Editing a minibinder against a Nocardia stress response protein

The target is an Asp23/Gls24 family envelope stress response protein from Nocardia.

Target sequence: MTSTVTDIASATAESAFEPPRLRTVDDVTVAALAVAAAREITGVMADAMAFARIRGNSVDLTVQLPIRYPMPVWQVAAVCRRHITERVRQRAGLAVRKMDIEVTALTVTPAARGRR

Starting binder: SKELAAEALNALIDILLKNAKLTPEQEEELLRLHGTEPTEEKFAIVMEFLSHPLGRFTDAFLDLLEVVANRKKMSEEEYERKLRKAVEDVRND

A model of the two together, with the target as the first chain:
Amino acid sequence: MTSTVTDIASATAESAFEPPRLRTVDDVTVAALAVAAAREITGVMADAMAFARIRGNSVDLTVQLPIRYPMPVWQVAAVCRRHITERVRQRAGLAVRKMDIEVTALTVTPAARGRR
Amino acid sequence: SKELAAEALNALIDILLKNAKLTPEQEEELLRLHGTEPTEEKFAIVMEFLSHPLGRFTDAFLDLLEVVANRKKMSEEEYERKLRKAVEDVRND
């Protein structure tokens, strides 16, 4: 009679809770999340930049948005703010306490397209 | 309240004069509206200036813009409550 010894140690759930990792996210990572989120918004150009300052469980952001004309600039900024705030909360677990948006877009010749 | 609406209109004008790229004629138009009776027509005029390039948007400014722009989507009580908060935030910014 031969029986295989089952490794019972592999069934242990010893990692169910990890120690607090409140500082595994840094300013550079949060800034990268913000830029990635901003680039998902129609009208935001690829050279968006962001700067983050983590303050405990919250973060202050500065976001530089190159916005393509003829986009409605303040509305693009508002959508970006909402989207960035949600993405940072979801991915970094940080509340955005303050966000300052700098528009860096250059005025381009208006395109006569059906924005209506 | 009229006083709250006047504070909101003036706050929008102040931010536009500070941050928007305006012609002297446009600046003069905004200054003429400053401190006057806050009517729906004047809010519409001021919101039209947001089609001009703006260099910077703070949280307080965007909050105020969203409240004003969404006026018709909320009750009078909800509008006043949100507008008061937004004006206070602009003042504290």

Every structure and binding outcome here is a computed prediction, and nothing was measured.

What does R56L/E66R do to the starting binder? Prediction: binding is much weaker. In the binder's strand, R56 had a salt bridge to target D100, and leucine rests against target E102 instead. In the fourth helix, E66 paired with target R81 and R82, whereas arginine puts a positive charge beside R81. Lost attraction and new repulsion could both contribute. The starting design remains the current lead.

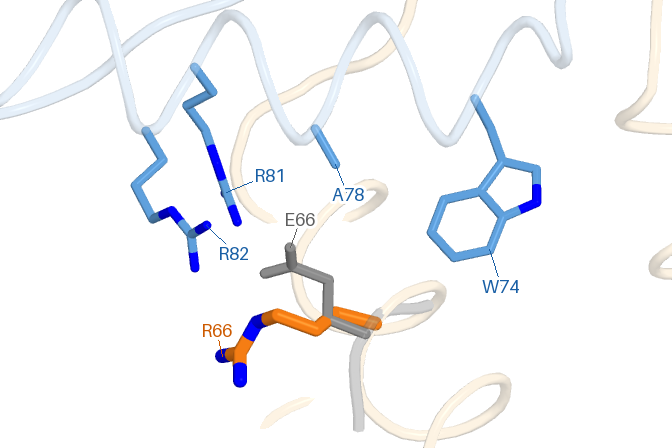
E66R with target W74, A78, R81 and R82, showing the old side chain in gray, the new one in orange and the target's residues in blue. The close-ups each come from a single predicted structure, whose polar contacts are dashed; the text follows the consensus of the predictions, so the two can differ.

What about L50F, in the binder's third helix? Prediction: this variant binds more strongly. Both leucine and phenylalanine lie against target W74, so the partner is unchanged, but an aromatic ring may cover the tryptophan's broad surface better. L50F is carried forward into the current lead.

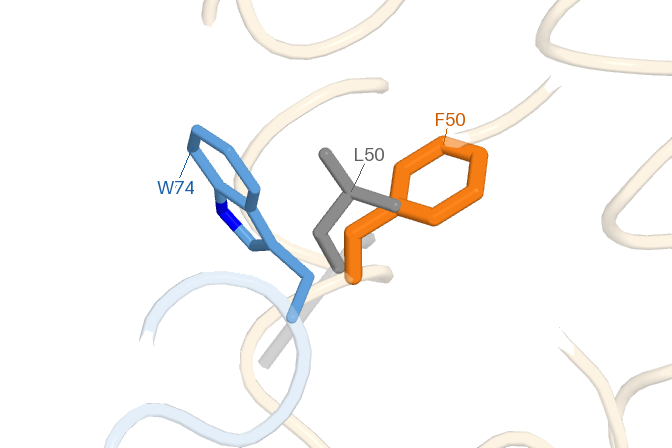
L50F beside target W74.

How does F57V/D59E fare? Prediction: binding is far weaker, and the complex cannot be modelled reliably. In the current lead, the strand residue F57 nestles among target V73, W74, A77 and V103, while D59, in the fourth helix, forms a salt bridge with target R81. Valine offers less bulk and glutamate carries its charge farther out, so either could spoil the fit.

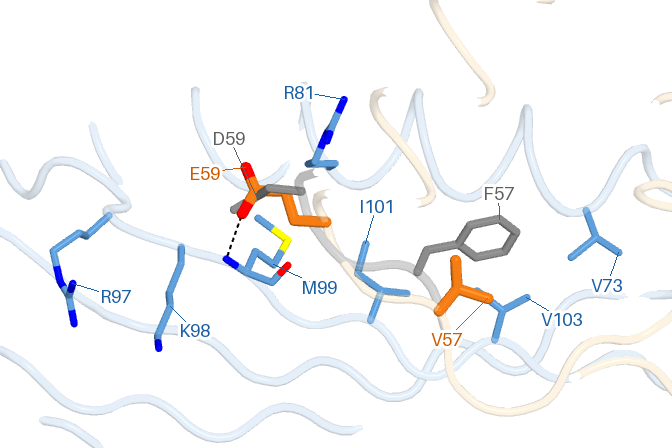
F57V/D59E with target V73, R81, M99, I101 and V103.

What happens with P53A/D59Q? Prediction: binding weakens. P53, in the loop before the binder's strand, lay against target Y69 and A105, and alanine only grazes target V73 and V103. Q59 still makes backbone hydrogen bonds with the target, but a neutral amide cannot form the salt bridge to R81. New contacts from binder S51 and L54 evidently do not make up the difference.

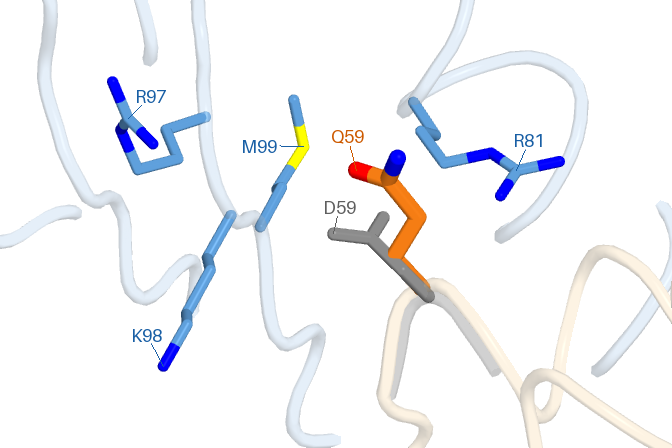
D59Q with target R81, R97, K98 and M99.

And D59N/E66D, both in the fourth helix? Prediction: a large drop in binding strength. N59 keeps a backbone hydrogen bond to target R81 but gives up the salt bridge. D66 is still acidic, yet it loses the pairing with target R81 and R82 and only brushes W74. Together the edits remove much of the charge pairing on this side of the interface.

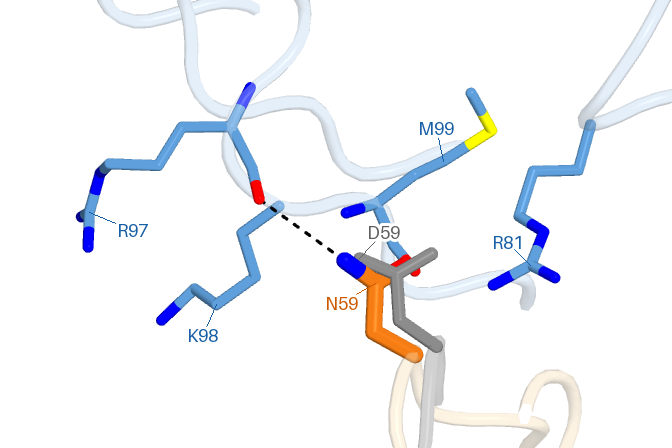
D59N with target R81, R97, K98 and M99.

Where does L54M/L65G take the design? Prediction: it binds much more weakly. Binder loop position 54 makes only slight contact with target V103, before and after. In the fourth helix, L65 leaned on target W74, and glycine leaves that ring almost untouched. Glycine also tends to destabilize helices, making it the likelier cause, though the edits are not tested separately.

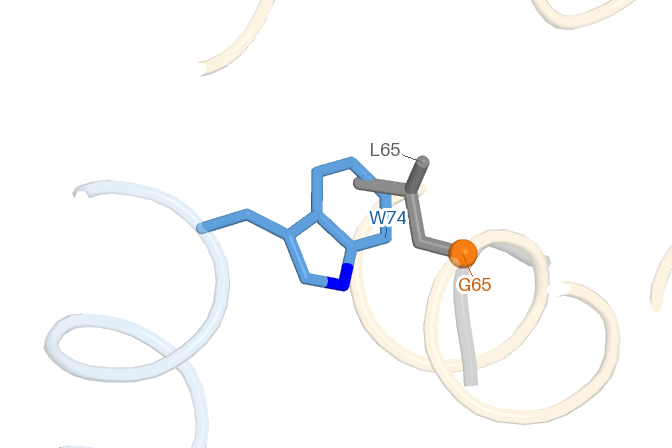
L65G beside target W74.

What is the effect of L65E/E66I? Prediction: binding is much weaker, with no dependable placement of the binder. The variant puts a charge where leucine met target W74, and a hydrocarbon where glutamate met target R81 and R82. Both look like chemical mismatches, but any new contacts are too uncertain to interpret.

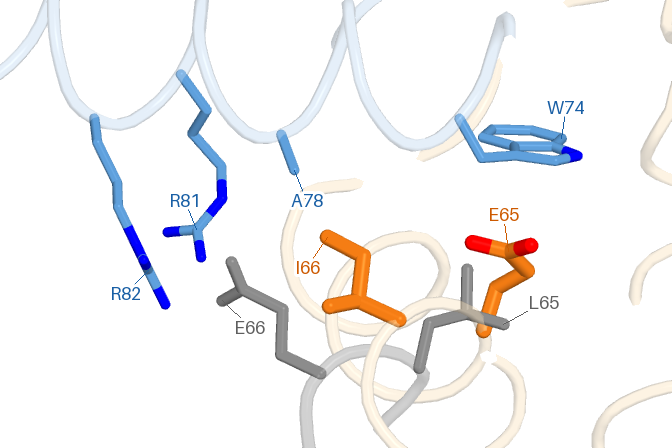
L65E/E66I with target W74, A78, R81 and R82.

How about F57T/L62M? Prediction: far weaker binding, and the model settles on no trustworthy arrangement. Threonine replaces the binder's ring among target V73, W74 and A77 with a small polar group. Methionine is a milder change for L62, which sits in the fourth helix against target A77, A78 and R81. Losing the ring is a plausible cause, though not an isolated one.

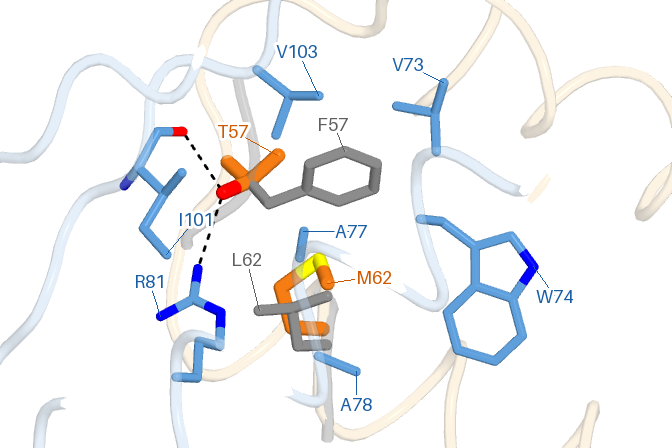
F57T/L62M with target V73, W74, A77, A78 and R81.

What does E66D do alone? Prediction: binding is weaker. Aspartate is one carbon shorter than glutamate, and it loses the contact with target A78 and the salt bridges to R81 and R82. Charge without reach seems insufficient. Since D59N/E66D fared worse against the same lead, D59N probably carries a cost of its own.

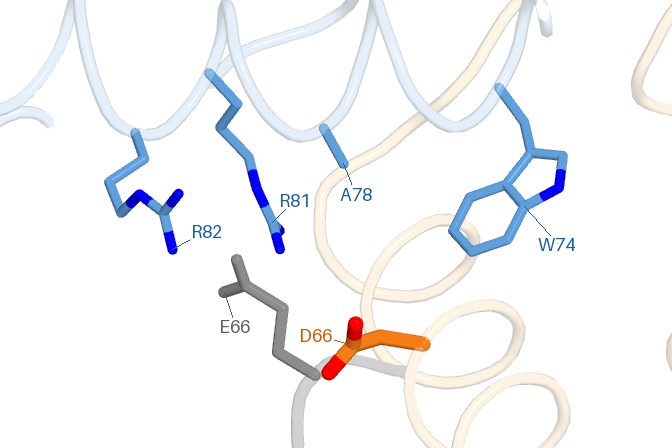
E66D with target W74, A78, R81 and R82.

What comes of S51N/L54P? Prediction: binding is much stronger. S51, in the binder's third helix, only skimmed the target. Asparagine rests against target P72 and hydrogen bonds to the backbone of V73 and W74, a good use for an amide. P54 has little contact but may stiffen the binder's loop. The credit cannot be divided, and both edits join the current lead.

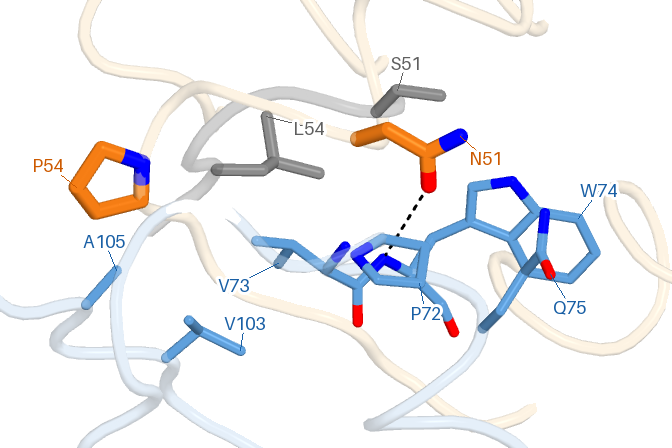
S51N/L54P with target P72, V73, W74, V103 and A105.

How does G55I/A69D turn out? Prediction: binding strengthens. I55 keeps glycine's backbone hydrogen bond to target V103, and D69, in the fourth helix, touches target W74 as alanine did. Those contacts do not explain the gain. Isoleucine may favor the strand shape, and binder P53 now settles against target V103 and A105, although some contacts are lost elsewhere. Both edits are kept in the current lead.

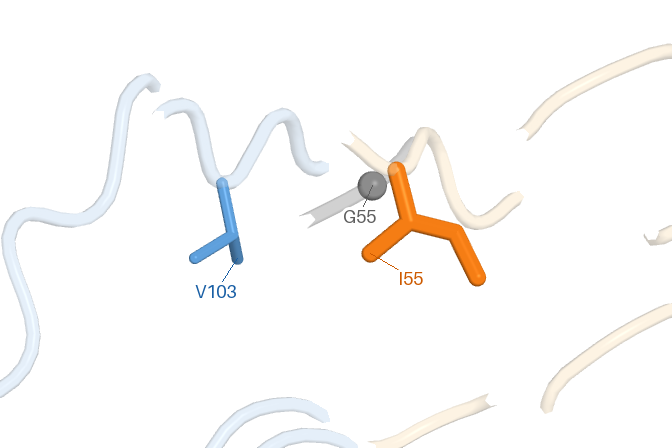
G55I beside target V103.

What follows from F57Y/L65N? Prediction: binding is about the same. Tyrosine keeps an aromatic ring against target W74 and A77, trades contact with V73 for I101, and preserves the backbone hydrogen bond to I101. N65 still touches target W74, so this binder position need not be hydrophobic, at least alongside Y57. The current lead stays.

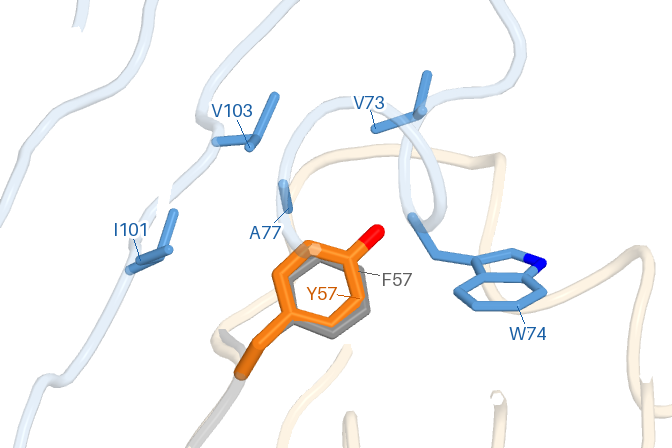
F57Y with target V73, W74, A77, I101 and V103.

What about P54N/E66W? Prediction: essentially no change in binding. N54 loosens the loop's contact with target T104, and W66 gives up the salt bridges to target R81 and R82 while only grazing W74. New backbone hydrogen bonds, from binder F50 to target W74 and binder P53 to target A105, may compensate. The E66 salt bridges are thus dispensable in this setting, but the variant is not adopted.

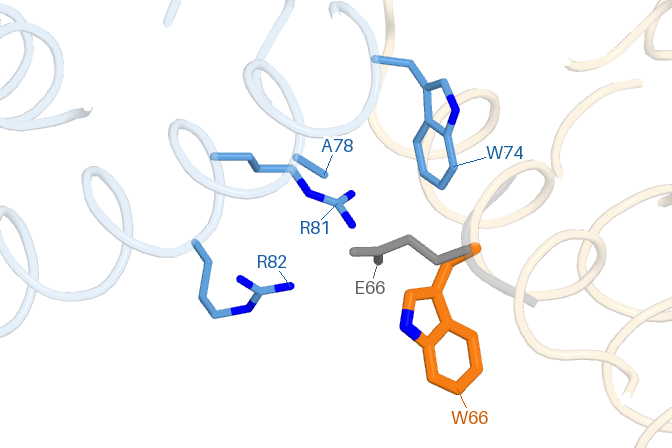
E66W with target W74, A78, R81 and R82.

How does the binder respond to F50Q/P54F? Prediction: binding falls sharply. Q50 still meets target W74, but with a polar amide in place of a ring. F54 touches target A105 as well as T104, while binder P53 slips off target V103. Losing the ring at 50 would fit the earlier gain from L50F, though a disturbed loop could also be responsible.

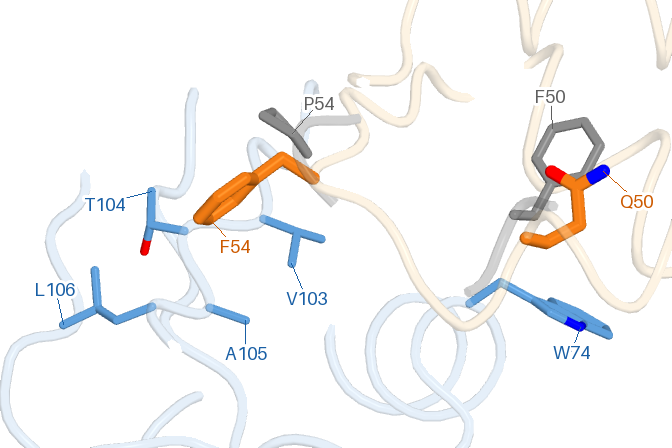
F50Q/P54F with target W74, V103, T104 and A105.

What does F57N/L62Y bring? Prediction: much weaker binding. N57 retains the backbone hydrogen bond to target I101 but loses the side-chain contacts with V73, W74 and A77. Y62 keeps leucine's partners and also reaches target I101. Backbone pairing and extra bulk nearby apparently cannot replace the ring, although tyrosine may itself crowd the site.

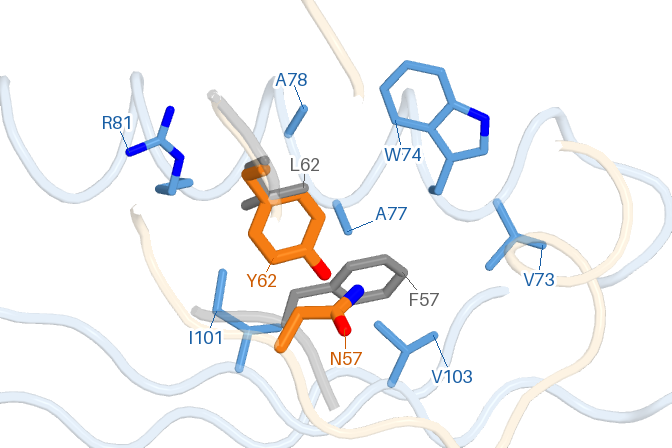
F57N/L62Y with target V73, W74, A77, R81 and I101.

What happens with F57A/L65D? Prediction: the variant binds far more weakly, and its position on the target is unresolved. Both original side chains lay against target W74. Alanine removes the binder's ring at 57 and aspartate brings a charge to 65, which probably leaves that hydrophobic patch poorly covered.

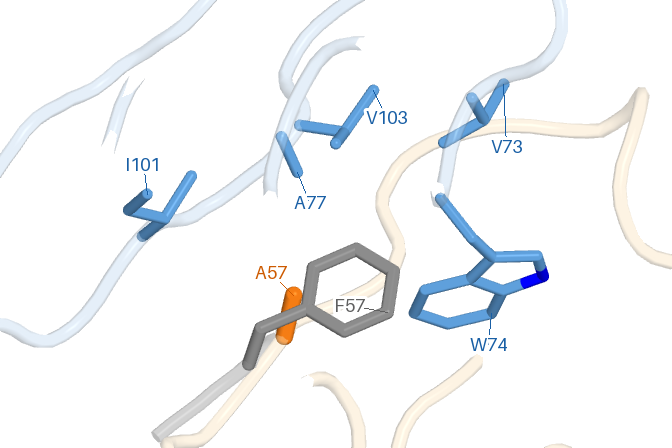
F57A with target V73, W74, A77, I101 and V103.

And P54K/L65Q? Prediction: binding is greatly weakened. Lysine only brushes target V103 and T104, and binder P53 loses contact with target V103 and A105. Binder N51 also drops its hydrogen bond to the backbone of target W74, while Q65 still touches that residue. Asparagine was tolerated at each edited position in other variants, so polarity alone is a poor explanation, and a shifted loop may matter more.

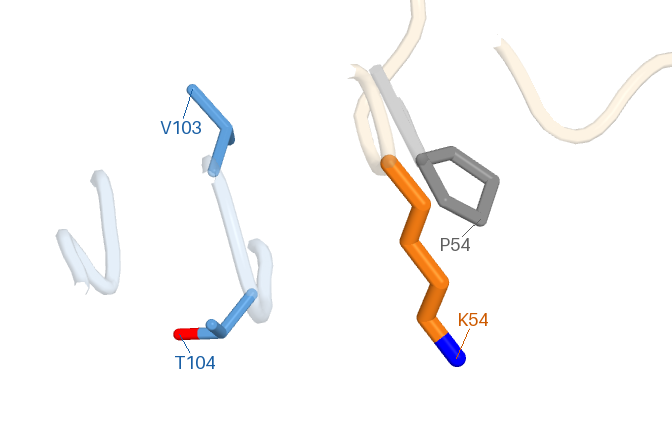
P54K with target V103 and T104.

How does F50Y/F57R fare? Prediction: binding is much weaker, and no reliable complex emerges. Tyrosine adds a hydroxyl to the binder's ring beside target W74. Arginine brings a flexible, charged chain to the hydrophobic site by target V73 and A77. That looks the harsher change, but F50Y is not cleared by this result.

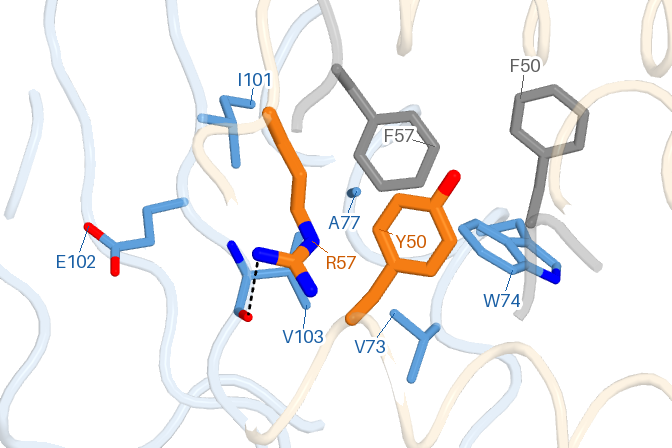
F50Y/F57R with target V73, W74, A77, I101 and V103.

The best design overall carries L50F/S51N/L54P/G55I/A69D. Its interface is modelled with confidence, and its predicted binding is much stronger than that of the starting binder.

Final binder: SKELAAEALNALIDILLKNAKLTPEQEEELLRLHGTEPTEEKFAIVMEFFNHPPIRFTDAFLDLLEVVDNRKKMSEEEYERKLRKAVEDVRND

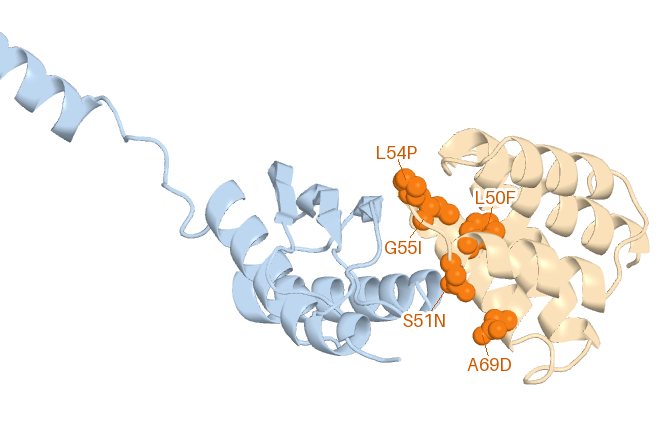
The whole final complex, with the target in pale blue, the binder in pale orange and the side chains that differ from the start as orange spheres.

The predictions favor a binder that surrounds target W74, as binder M47, F50, F57, L65 and D69 do. Phenylalanine improves on leucine at 50. Position 57 appears to need an aromatic ring: tyrosine is tolerated, while every variant with a nonaromatic residue there fares badly, though each includes a second edit. Leucine is the safe choice at 62 and 65, with asparagine tolerated at 65 alongside Y57.

The models also favor hydrogen bonds to the target's backbone. Binder N51 supplies them at target V73 and W74, while binder I55 and F57 pair with the target's strand at V103 and I101. Between these contacts, prolines at binder 53 and 54 lie along target V103 to L106.

Charge pairing completes the predicted interface, with binder R56 facing target D100, binder D59 and D63 facing R81, and binder E66 reaching R81 and R82. Aspartate is favored at 59, and glutamate over aspartate at 66, although one variant does without that charge at no net cost. The changes to avoid are removing the rings at 50 and 57, neutralizing D59, shortening E66, putting glycine or an acid at 65, and placing positive charge beside the target's arginines.